# Pairing a minibinder with the strands of a Vibrio adhesin

An exposed β-strand poses a double chemical problem: its backbone needs hydrogen-bond partners, while the side chains around it need neighbors of matching size and polarity. The site considered here, on the sigma-fimbriae tip adhesin from Vibrio, was built largely of strands and mixed nonpolar patches with charged residues.

Target sequence: MKKTLLTTVLVLTSSSIFAFDYNGSNESKWDIGGSIAERCVVSTYDGGDRSTTLDLADASAQTTASVSLWCNTHSAKAKATYSSANSGDMVNEYGDKIKYLIDVDQAKNLSLATAQEVDQLTGQGTQVGHQTKSVKVTPQVTGNEFAGTYRDTITVQVAVN

Starting minibinder, 69 residues: QSSSSSGSGKGGYTSTITLRLTQGDDDDDEEELKEIEEELRKAKDPAERAALEAMRKRAKRFMARRAAQ

The two are predicted to dock like this:
Amino acid sequence: MKKTLLTTVLVLTSSSIFAFDYNGSNESKWDIGGSIAERCVVSTYDGGDRSTTLDLADASAQTTASVSLWCNTHSAKAKATYSSANSGDMVNEYGDKIKYLIDVDQAKNLSLATAQEVDQLTGQGTQVGHQTKSVKVTPQVTGNEFAGTYRDTITVQVAVN
Amino acid sequence: QSSSSSGSGKGGYTSTITLRLTQGDDDDDEEELKEIEEELRKAKDPAERAALEAMRKRAKRFMARRAAQ
């Protein structure tokens, strides 16, 4: 450690210290620091997974869940990936399929035949509130669908954008 | 650069939830309604409340439809 040079003041409590500061101040500094990793959180109303019942007699957009988004970043944006276990279909016990589209934030009529990546606004680190986004599902129904109990699972994964 | 995994030297956490879509049955409707009612007691955000109200209305419609059968 080179700080032993500070003790060169040994010469002098009385005099030479003044000469140390021809061009500046008599001070000693050390840096302190640390880091906080970037992170995002997605949740539902009560913080976990959620089940929602759809009206498959209704071909209009239906609210199925709200997702709440928060990131500790200044951008206040997250990259959210929506994917479907059945590739954008609700499937019944016989294997019959009903295709659906989703709306999230400003993205309308997304097909989950493949995973969809959406940029979403979030709450920010020092604020209490999360940004809540409605997820709406539009079943592509005509009224001629086979009987059965249809279901699917959507996974929402978020990361810092 | 992969934003969904530990990336650029500052481990960006990914956070995941699942949303289960069902046509529903008697037990699902009643449980969903209970969950919605509890969340409405806590919710302050108008957009969240509006979504919960829409879901509640749908759940009550299903329960009424089944009770009429």
């Amino acid at each position: 450690m080179k700080k032993t040079l500070l003790t060169t003041v040994l010469v002098l409590t009385s005099s030479s210290i003044f000469a140390f500061d021809y061009n500046g101040s008599n001070e000693s500094k050390w840096d302190i620091g640390g880091s906080i990793a970037e992170r995002c959180v997605v949740s539902t109303y009560d913080g976990g997974d959620r089940s929602t019942t759809l009206d498959l007699a209704d071909a209009s957009a239906q609210t199925t869940a709200s997702v709440s988004l928060w990131c500790n970043t200044h951008s206040a944006k997250a990259k959210a990936t929506y994917s479907s276990a059945n590739s954008g279909d609700m499937v019944n016990e016989y294997g019959d399929k009903i295709k659906y589209l989703i709306d999230v934030d400003q993205a309308k009529n997304l097909s989950l035949a493949t995973a969809q990546e959406v940029d979403q606004l979030t709450g920010q680190g020092t604020q209490v509130g999360h940004q809540t986004k409605s997820v709406k599902v539009t079943p592509q129904v005509t009224g001629n669908e086979f009987a059965g109990t249809y279901r699917d699972t959507i996974t929402v994964q978020v990361a810092v954008n | 650069q992969s934003s969904s995994s530990s990336g650029s030297g500052k481990g960006g956490y990914t956070s995941t939830i699942t949303l289960r879509l069902t046509q529903g049955d008697d037990d699902d409707d009643e449980e969903e309604l209970k969950e919605i009612e509890e969340e409405l007691r806590k919710a302050k955000d108008p957009a969240e409340r509006a979504a919960l109200e829409a879901m509640r209305k749908r759940a009550k419609r299903f329960m009424a439809r089944r009770a009429a059968q």

Nothing was measured in a lab, and every structure and effect described here was computed.

The starting binder ran one strand between two target segments, pairing with R50 to L54 on one side and Y150 to V158 on the other, and laid two helices nearby. Each variant was made from the template, the best design up to that point, and compared with it. All mutations were in the binder, and residues of the adhesin are marked "target".

## The strand and its neighboring helices

For T14->N + R58->S, the predicted effect on binding was strongly unfavorable. T14, in the strand, had rested against target Q157. R58, in the second helix, had touched target Q62 and hydrogen-bonded to the backbone of target T53 and T63. Serine is too short for such a bridge, but the variant gave no reliable structure, and either mutation could have been responsible.

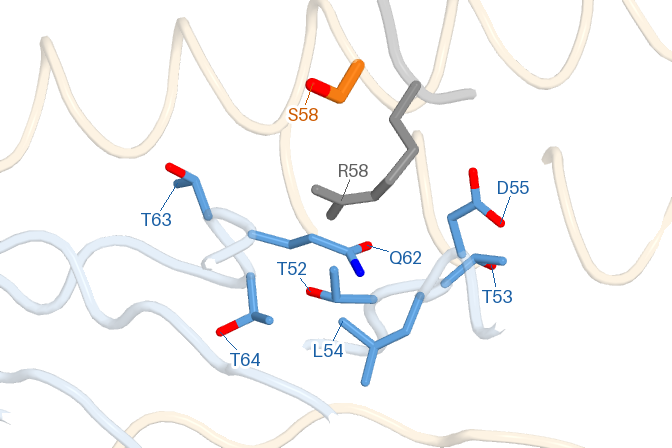
R58->S laid onto the template's pose near target T53, Q62 and T63, with the old side chain gray, the new one orange and target residues blue. In every panel, a dashed line is a polar contact in that particular model; the description keeps to bonds found in a majority of the models.

L19->I + Q23->N raised predicted binding, and this variant became the template. In the strand, I19 kept leucine's contacts with target A65 and V135 and its backbone bond to target I154, but lost target V156. Just past the strand, N23 retained glutamine's contact with target L56 and its bonds to the backbone of target Y150. It added packing against target T149 and Y150 and a hydrogen bond to the backbone of target G148. Isoleucine favors strands, and the shorter amide may have fitted the target loop more closely, though their contributions were not separated.

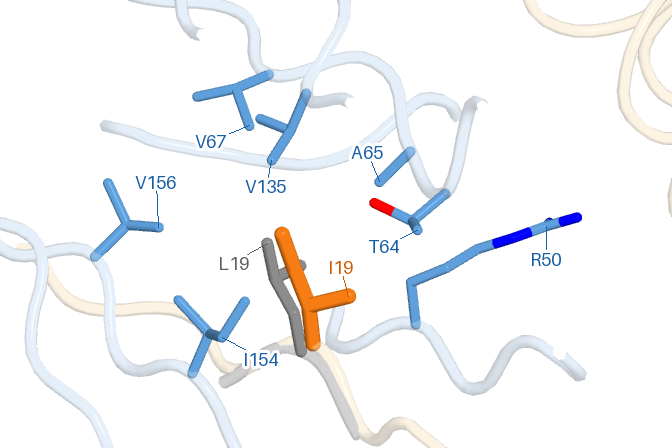
L19->I among target A65, V135, I154 and V156.

D45->W + M55->I was predicted to make a far poorer binder than the template. D45, between the helices, had hydrogen-bonded to target T132, and M55, in the second helix, had lain against target T63 and T64. One mutation put a bulky ring in place of a small acid, and the other stiffened a flexible side chain. With no dependable structure for the variant, the cause remained open.

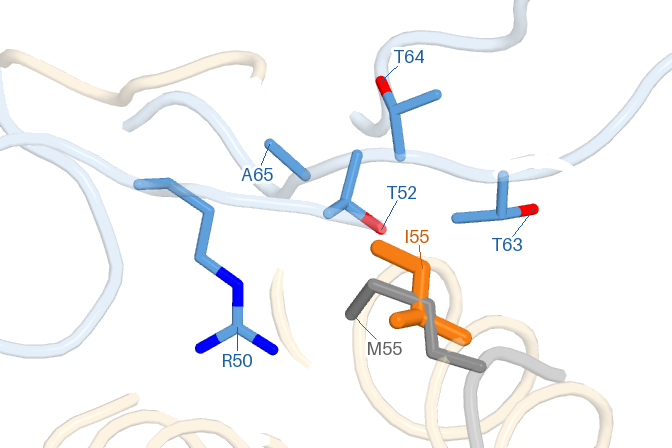
M55->I laid onto the template's pose beside target T63 and T64.

The computed effect of E35->Y + E48->A was unfavorable. E35, in the first helix, had no stable partner in this template, and tyrosine only grazed target Y45, D46 and R50. In the second helix, alanine gave up most of the contact between E48 and target Y45. The binder's E39 also lost its salt bridge to target R50, so the pair may have loosened the helices' hold on this edge.

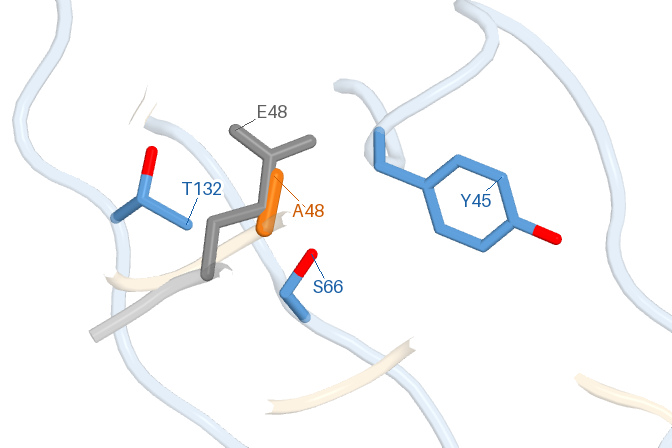
E48->A near target Y45, S66 and T132.

## Side chains along the strand

S2->V + T16->V left predicted binding flat. Position 2, in the N-terminal tail, made no lasting contact as either residue. T16 had only brushed the target, whereas the similarly shaped valine settled against target Q157. That contact brought no evident benefit, and the template was kept.

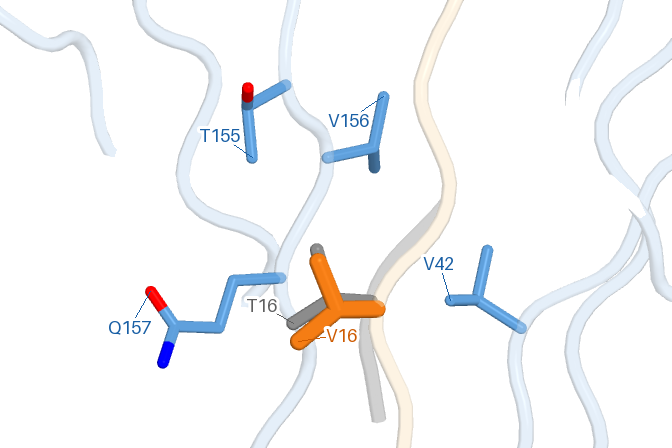
T16->V beside target T155, V156 and Q157.

G12->S + S15->R was expected to bind far more poorly than the template. G12, in the loop before the strand, had no regular partner, and serine just skimmed target E38 and V160. S15 had sat against target V41 and hydrogen-bonded to the backbone of target V42. Arginine lost both interactions and kept only the backbone pairing with target V158. A small hydroxyl side chain probably suited this spot, although the loss of glycine's flexibility could also have mattered.

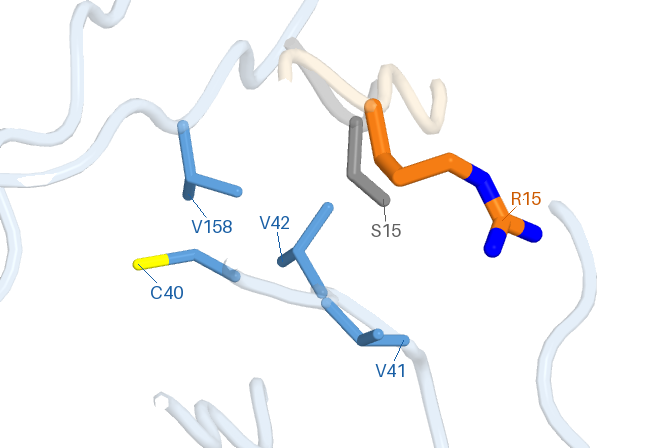
S15->R near target V41, V42 and V158.

For R20->K, the predicted effect was null. Lysine preserved the backbone bonds to target R50 and T52 and the contact with target S51, but not arginine's salt bridge to target D49. That bridge therefore seemed dispensable, at least while the backbone pairing and positive charge remained. R20 stayed in the template.

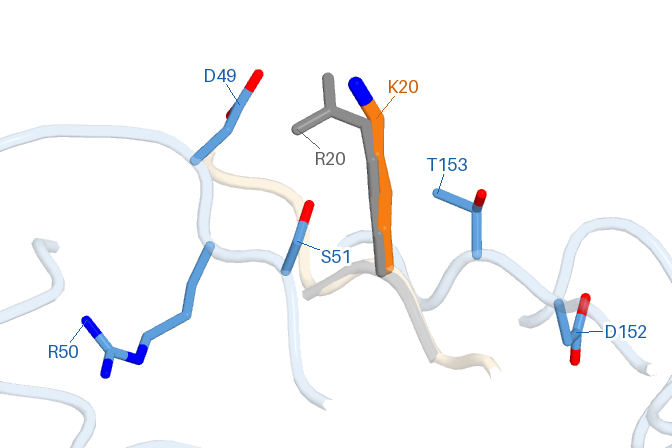
R20->K beside target D49, R50 and S51.

With S2->T + I17->V, modelled binding stayed level with the template. Position 2 again had no persistent contact. V17 held isoleucine's contacts with target V42, S43 and V156, and its backbone bond to the last of these, while adding target T44, G48 and D49. Either branched side chain apparently fitted, and the variant was not adopted.

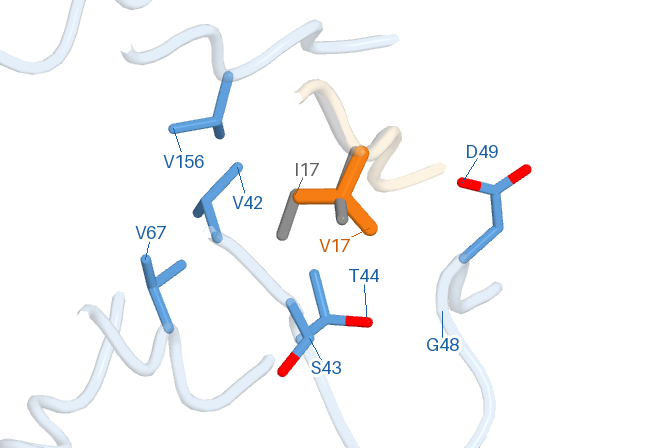
I17->V among target V42, S43, T44, G48, D49 and V156.

L21->W + E32->S was predicted to be a much poorer binder. L21 had filled a largely nonpolar pocket formed by target L54, T64, M90, Y100, V137 and I154. Tryptophan lay instead against target L54, L56 and Y150, and its backbone partner changed from target D152 to Y150. The binder shifted, with Y13 replacing S15 opposite target V158, which suggested that the strand had slipped by two residues. In the first helix, serine lost the hydrogen bonds from E32 to target T52 and T53. An oversized ring would explain the slip, but the lost helix anchor may have contributed.

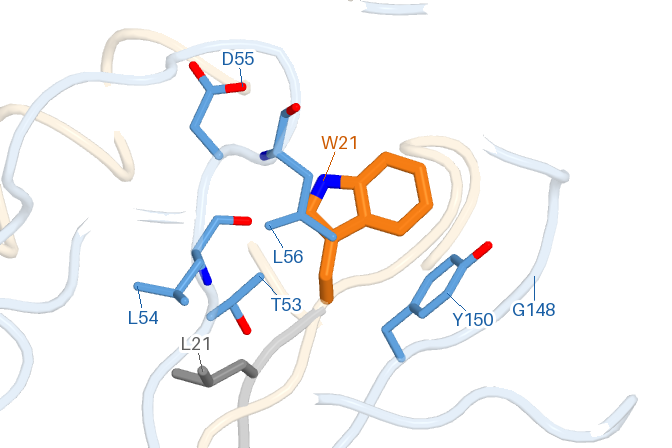
L21->W near target L54, L56 and Y150, with the old binder laid onto the new pose.

## The strand's exit and the nonpolar contacts

The predicted effect of N23->P + A51->V was unfavorable. Proline has neither a backbone NH nor a side-chain amide, and it lost the bonds from N23 to target G148 and Y150, merely resting against target T149 and R151. Neighboring T22 lost its bonds to target L54 and Y150. In the second helix, valine turned alanine's faint contacts into packing against target T63, A65, S66 and S134. Fraying at the strand's end plausibly outweighed any benefit from that packing.

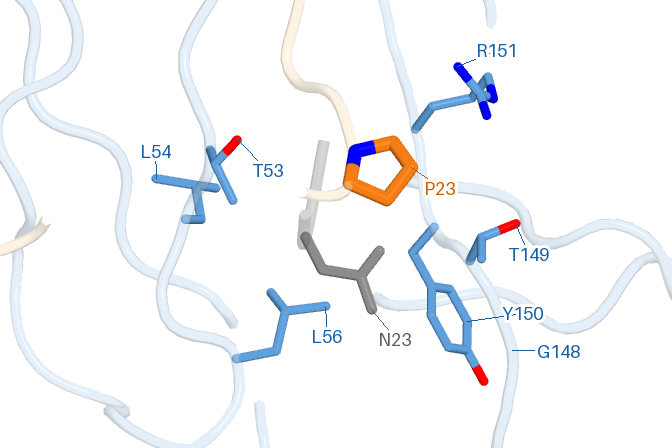
N23->P beside target G148, T149, Y150 and R151.

I17->T + L21->H sent predicted binding sharply down, and no trustworthy structure emerged. I17 had lain against target V42, S43 and V156, and L21 had occupied the pocket around target V137 and I154. Both replacements were more polar, and burying polar groups without partners is costly. That was a reasonable explanation, though it did not show which position mattered more.

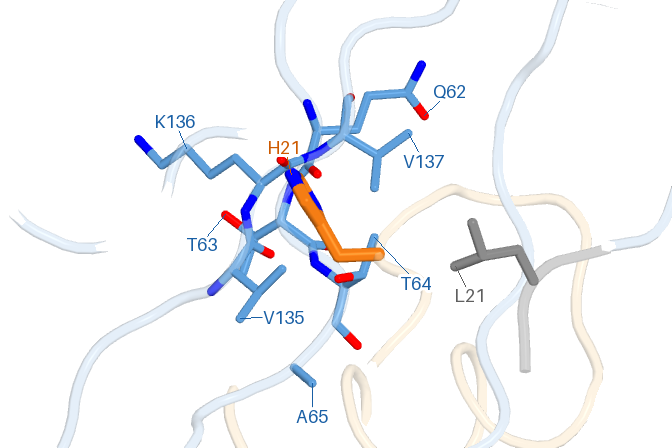
L21->H laid onto the template's pose near target T64, V135 and V137.

I17->V + A47->V was predicted to bind better and became the template. V17 again added target T44, G48 and D49 to isoleucine's contacts. In the second helix, A47 had hardly reached target S66 and T132, whereas valine packed against target T132 and K133. Because I17->V had been neutral alongside a tail mutation, the extra nonpolar bulk at 47 was the likelier source of the gain, although it was never tested alone.

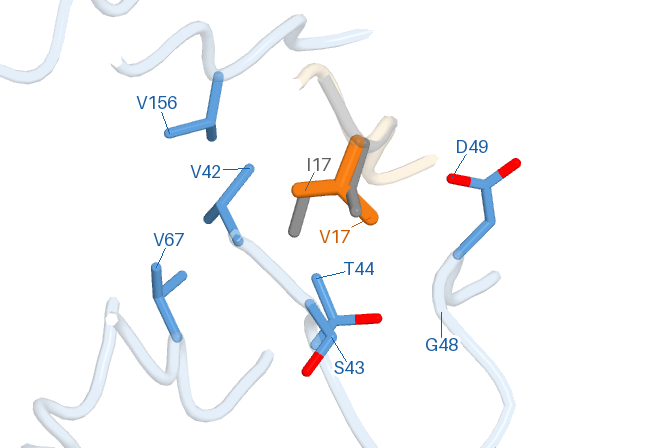
I17->V with target V42, T44, D49 and V156 around it.

## The helices and the polar rim

For E39->N + R58->E, the computed effect was strongly unfavorable. In the first helix, asparagine lost the contact between E39 and target Y45 and only grazed target R50. At 58, glutamate kept target Q62 and a bond to the backbone of target T63, but lost arginine's bonds to target T52 and T53 and its contact with target L54. The binder's R61 also lost its salt bridge to target D55. Reversing the charge near that acid, and removing arginine's hydrogen-bond donors, was a plausible cause.

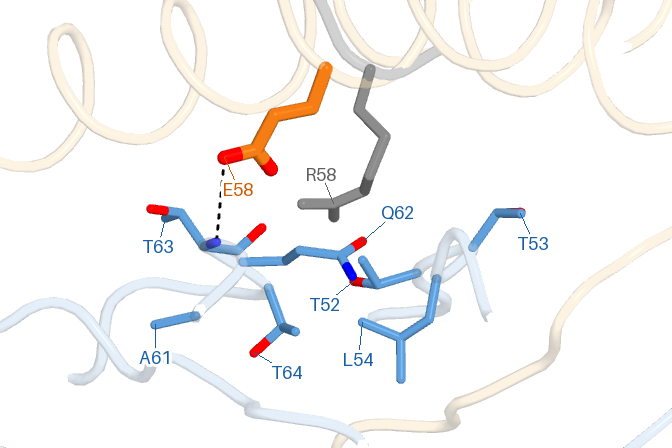
R58->E near target T52, T53, L54, Q62 and T63.

S15->F + E39->I drove predicted binding far below the template's and gave no credible structure. Phenylalanine could not supply serine's hydrogen bond to target V42, and isoleucine replaced the acid that had lain against target Y45. Both variants with a large residue at 15 thus fared badly, consistent with limited room there, but each carried a second mutation.

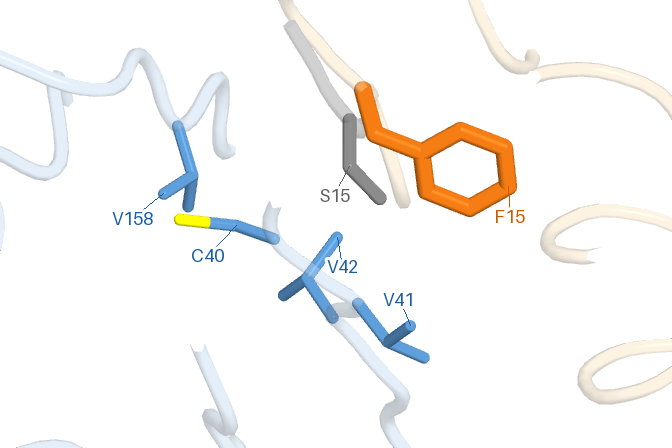
S15->F beside target V41, V42 and V158.

E39->D was predicted to be on par with the template, which was retained. The shorter acid exchanged contact with target Y45 for a salt bridge to target R50, while the binder's E48 moved against that tyrosine. Either acid seemed acceptable at this edge.

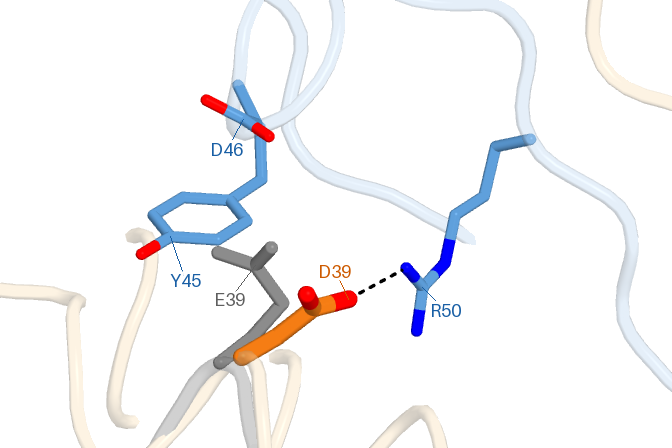
E39->D near target Y45, D46 and R50.

L52->I + A54->D had an unfavorable predicted effect. Both positions, in the second helix, had been only marginally in contact, L52 with target R50 and A54 with target T63. Isoleucine now met target Y45, and aspartate hydrogen-bonded to target T63, while Y13 and V17 lost some contacts. The new interactions did not explain the decline, although both replacements generally favor helices less than the originals.

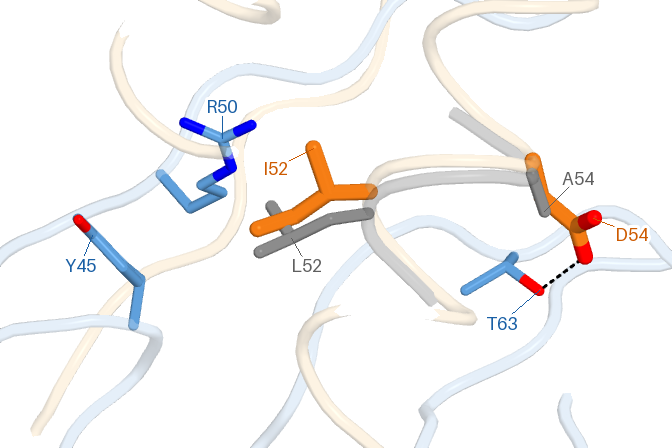
L52->I + A54->D near target Y45, R50 and T63.

M55->R left computed binding unchanged and was not carried forward. Arginine gave up methionine's packing against target T64 and A65 and brought a positive charge close to target R50. The contacts did not explain this tolerance. The result did suggest that the earlier failure of D45->W + M55->I arose from tryptophan or from isoleucine's branching, rather than simply from losing methionine.

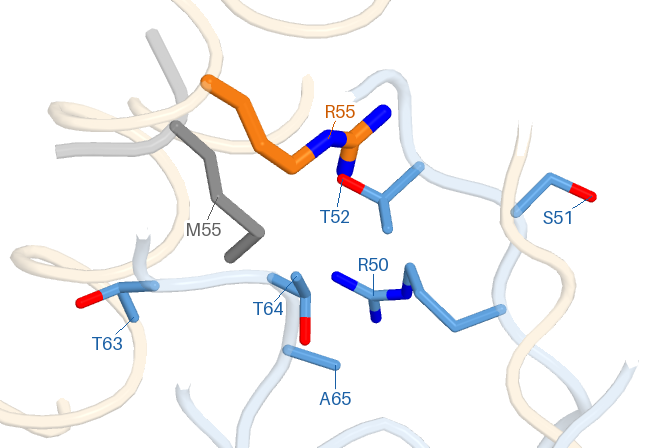
M55->R near target R50, T64 and A65.

F62->L was predicted to make a better binder and became the template. In the second helix, leucine kept phenylalanine's contacts with target T53 and D55 but no longer reached target L54. The gain belonged to this mutation alone, yet no new contact accounted for it. The smaller side chain may simply have fitted more easily.

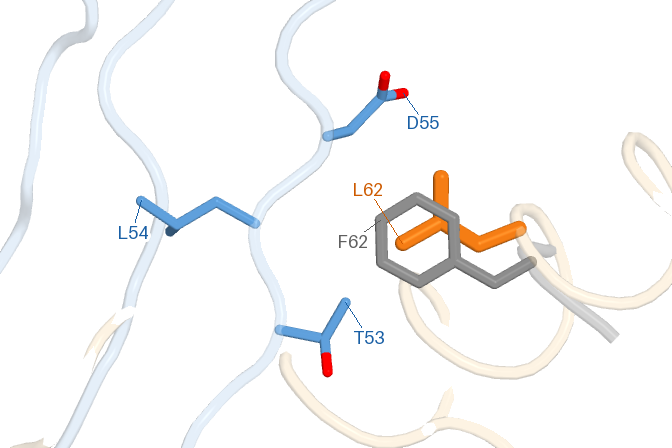
F62->L beside target T53, L54 and D55.

## What this target asks of a binder

The best design carried I17->V + L19->I + Q23->N + A47->V + F62->L. Its interface was modelled with confidence, and its predicted binding was far better than that of the starting design.

Final sequence: QSSSSSGSGKGGYTSTVTIRLTNGDDDDDEEELKEIEEELRKAKDPVERAALEAMRKRAKRLMARRAAQ

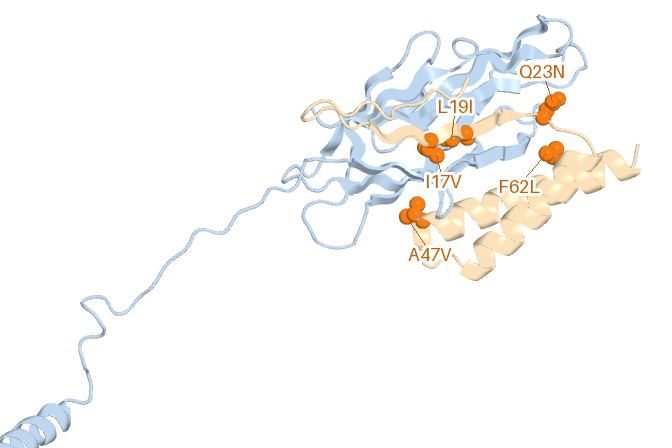
The final complex, with the target pale blue, the binder pale orange and the side chains that differ from the start shown as orange spheres.

The predictions favored a strand paired with the target backbone on both sides and anchored by aliphatic side chains: valine or isoleucine at binder position 17, isoleucine at 19 and leucine at 21. They favored small polar residues toward its ends, with serine at 15 bonding to target V42 and asparagine at 23 bonding to target G148 and Y150.

In the helices, the favored arrangement had E32 against target T52 and T53, R58 bridging target T53 and T63, valine at 47 and leucine at 62. Positions 20, 39 and 55 tolerated lysine, aspartate and arginine, respectively, and the tail seemed indifferent to the changes tried.

The predictions argued against bulk at 15 or 21, polar residues at the strand's nonpolar anchors, proline at 23, and a short or acidic residue at 58. These warnings all came from paired mutations, so they were less certain for any one position.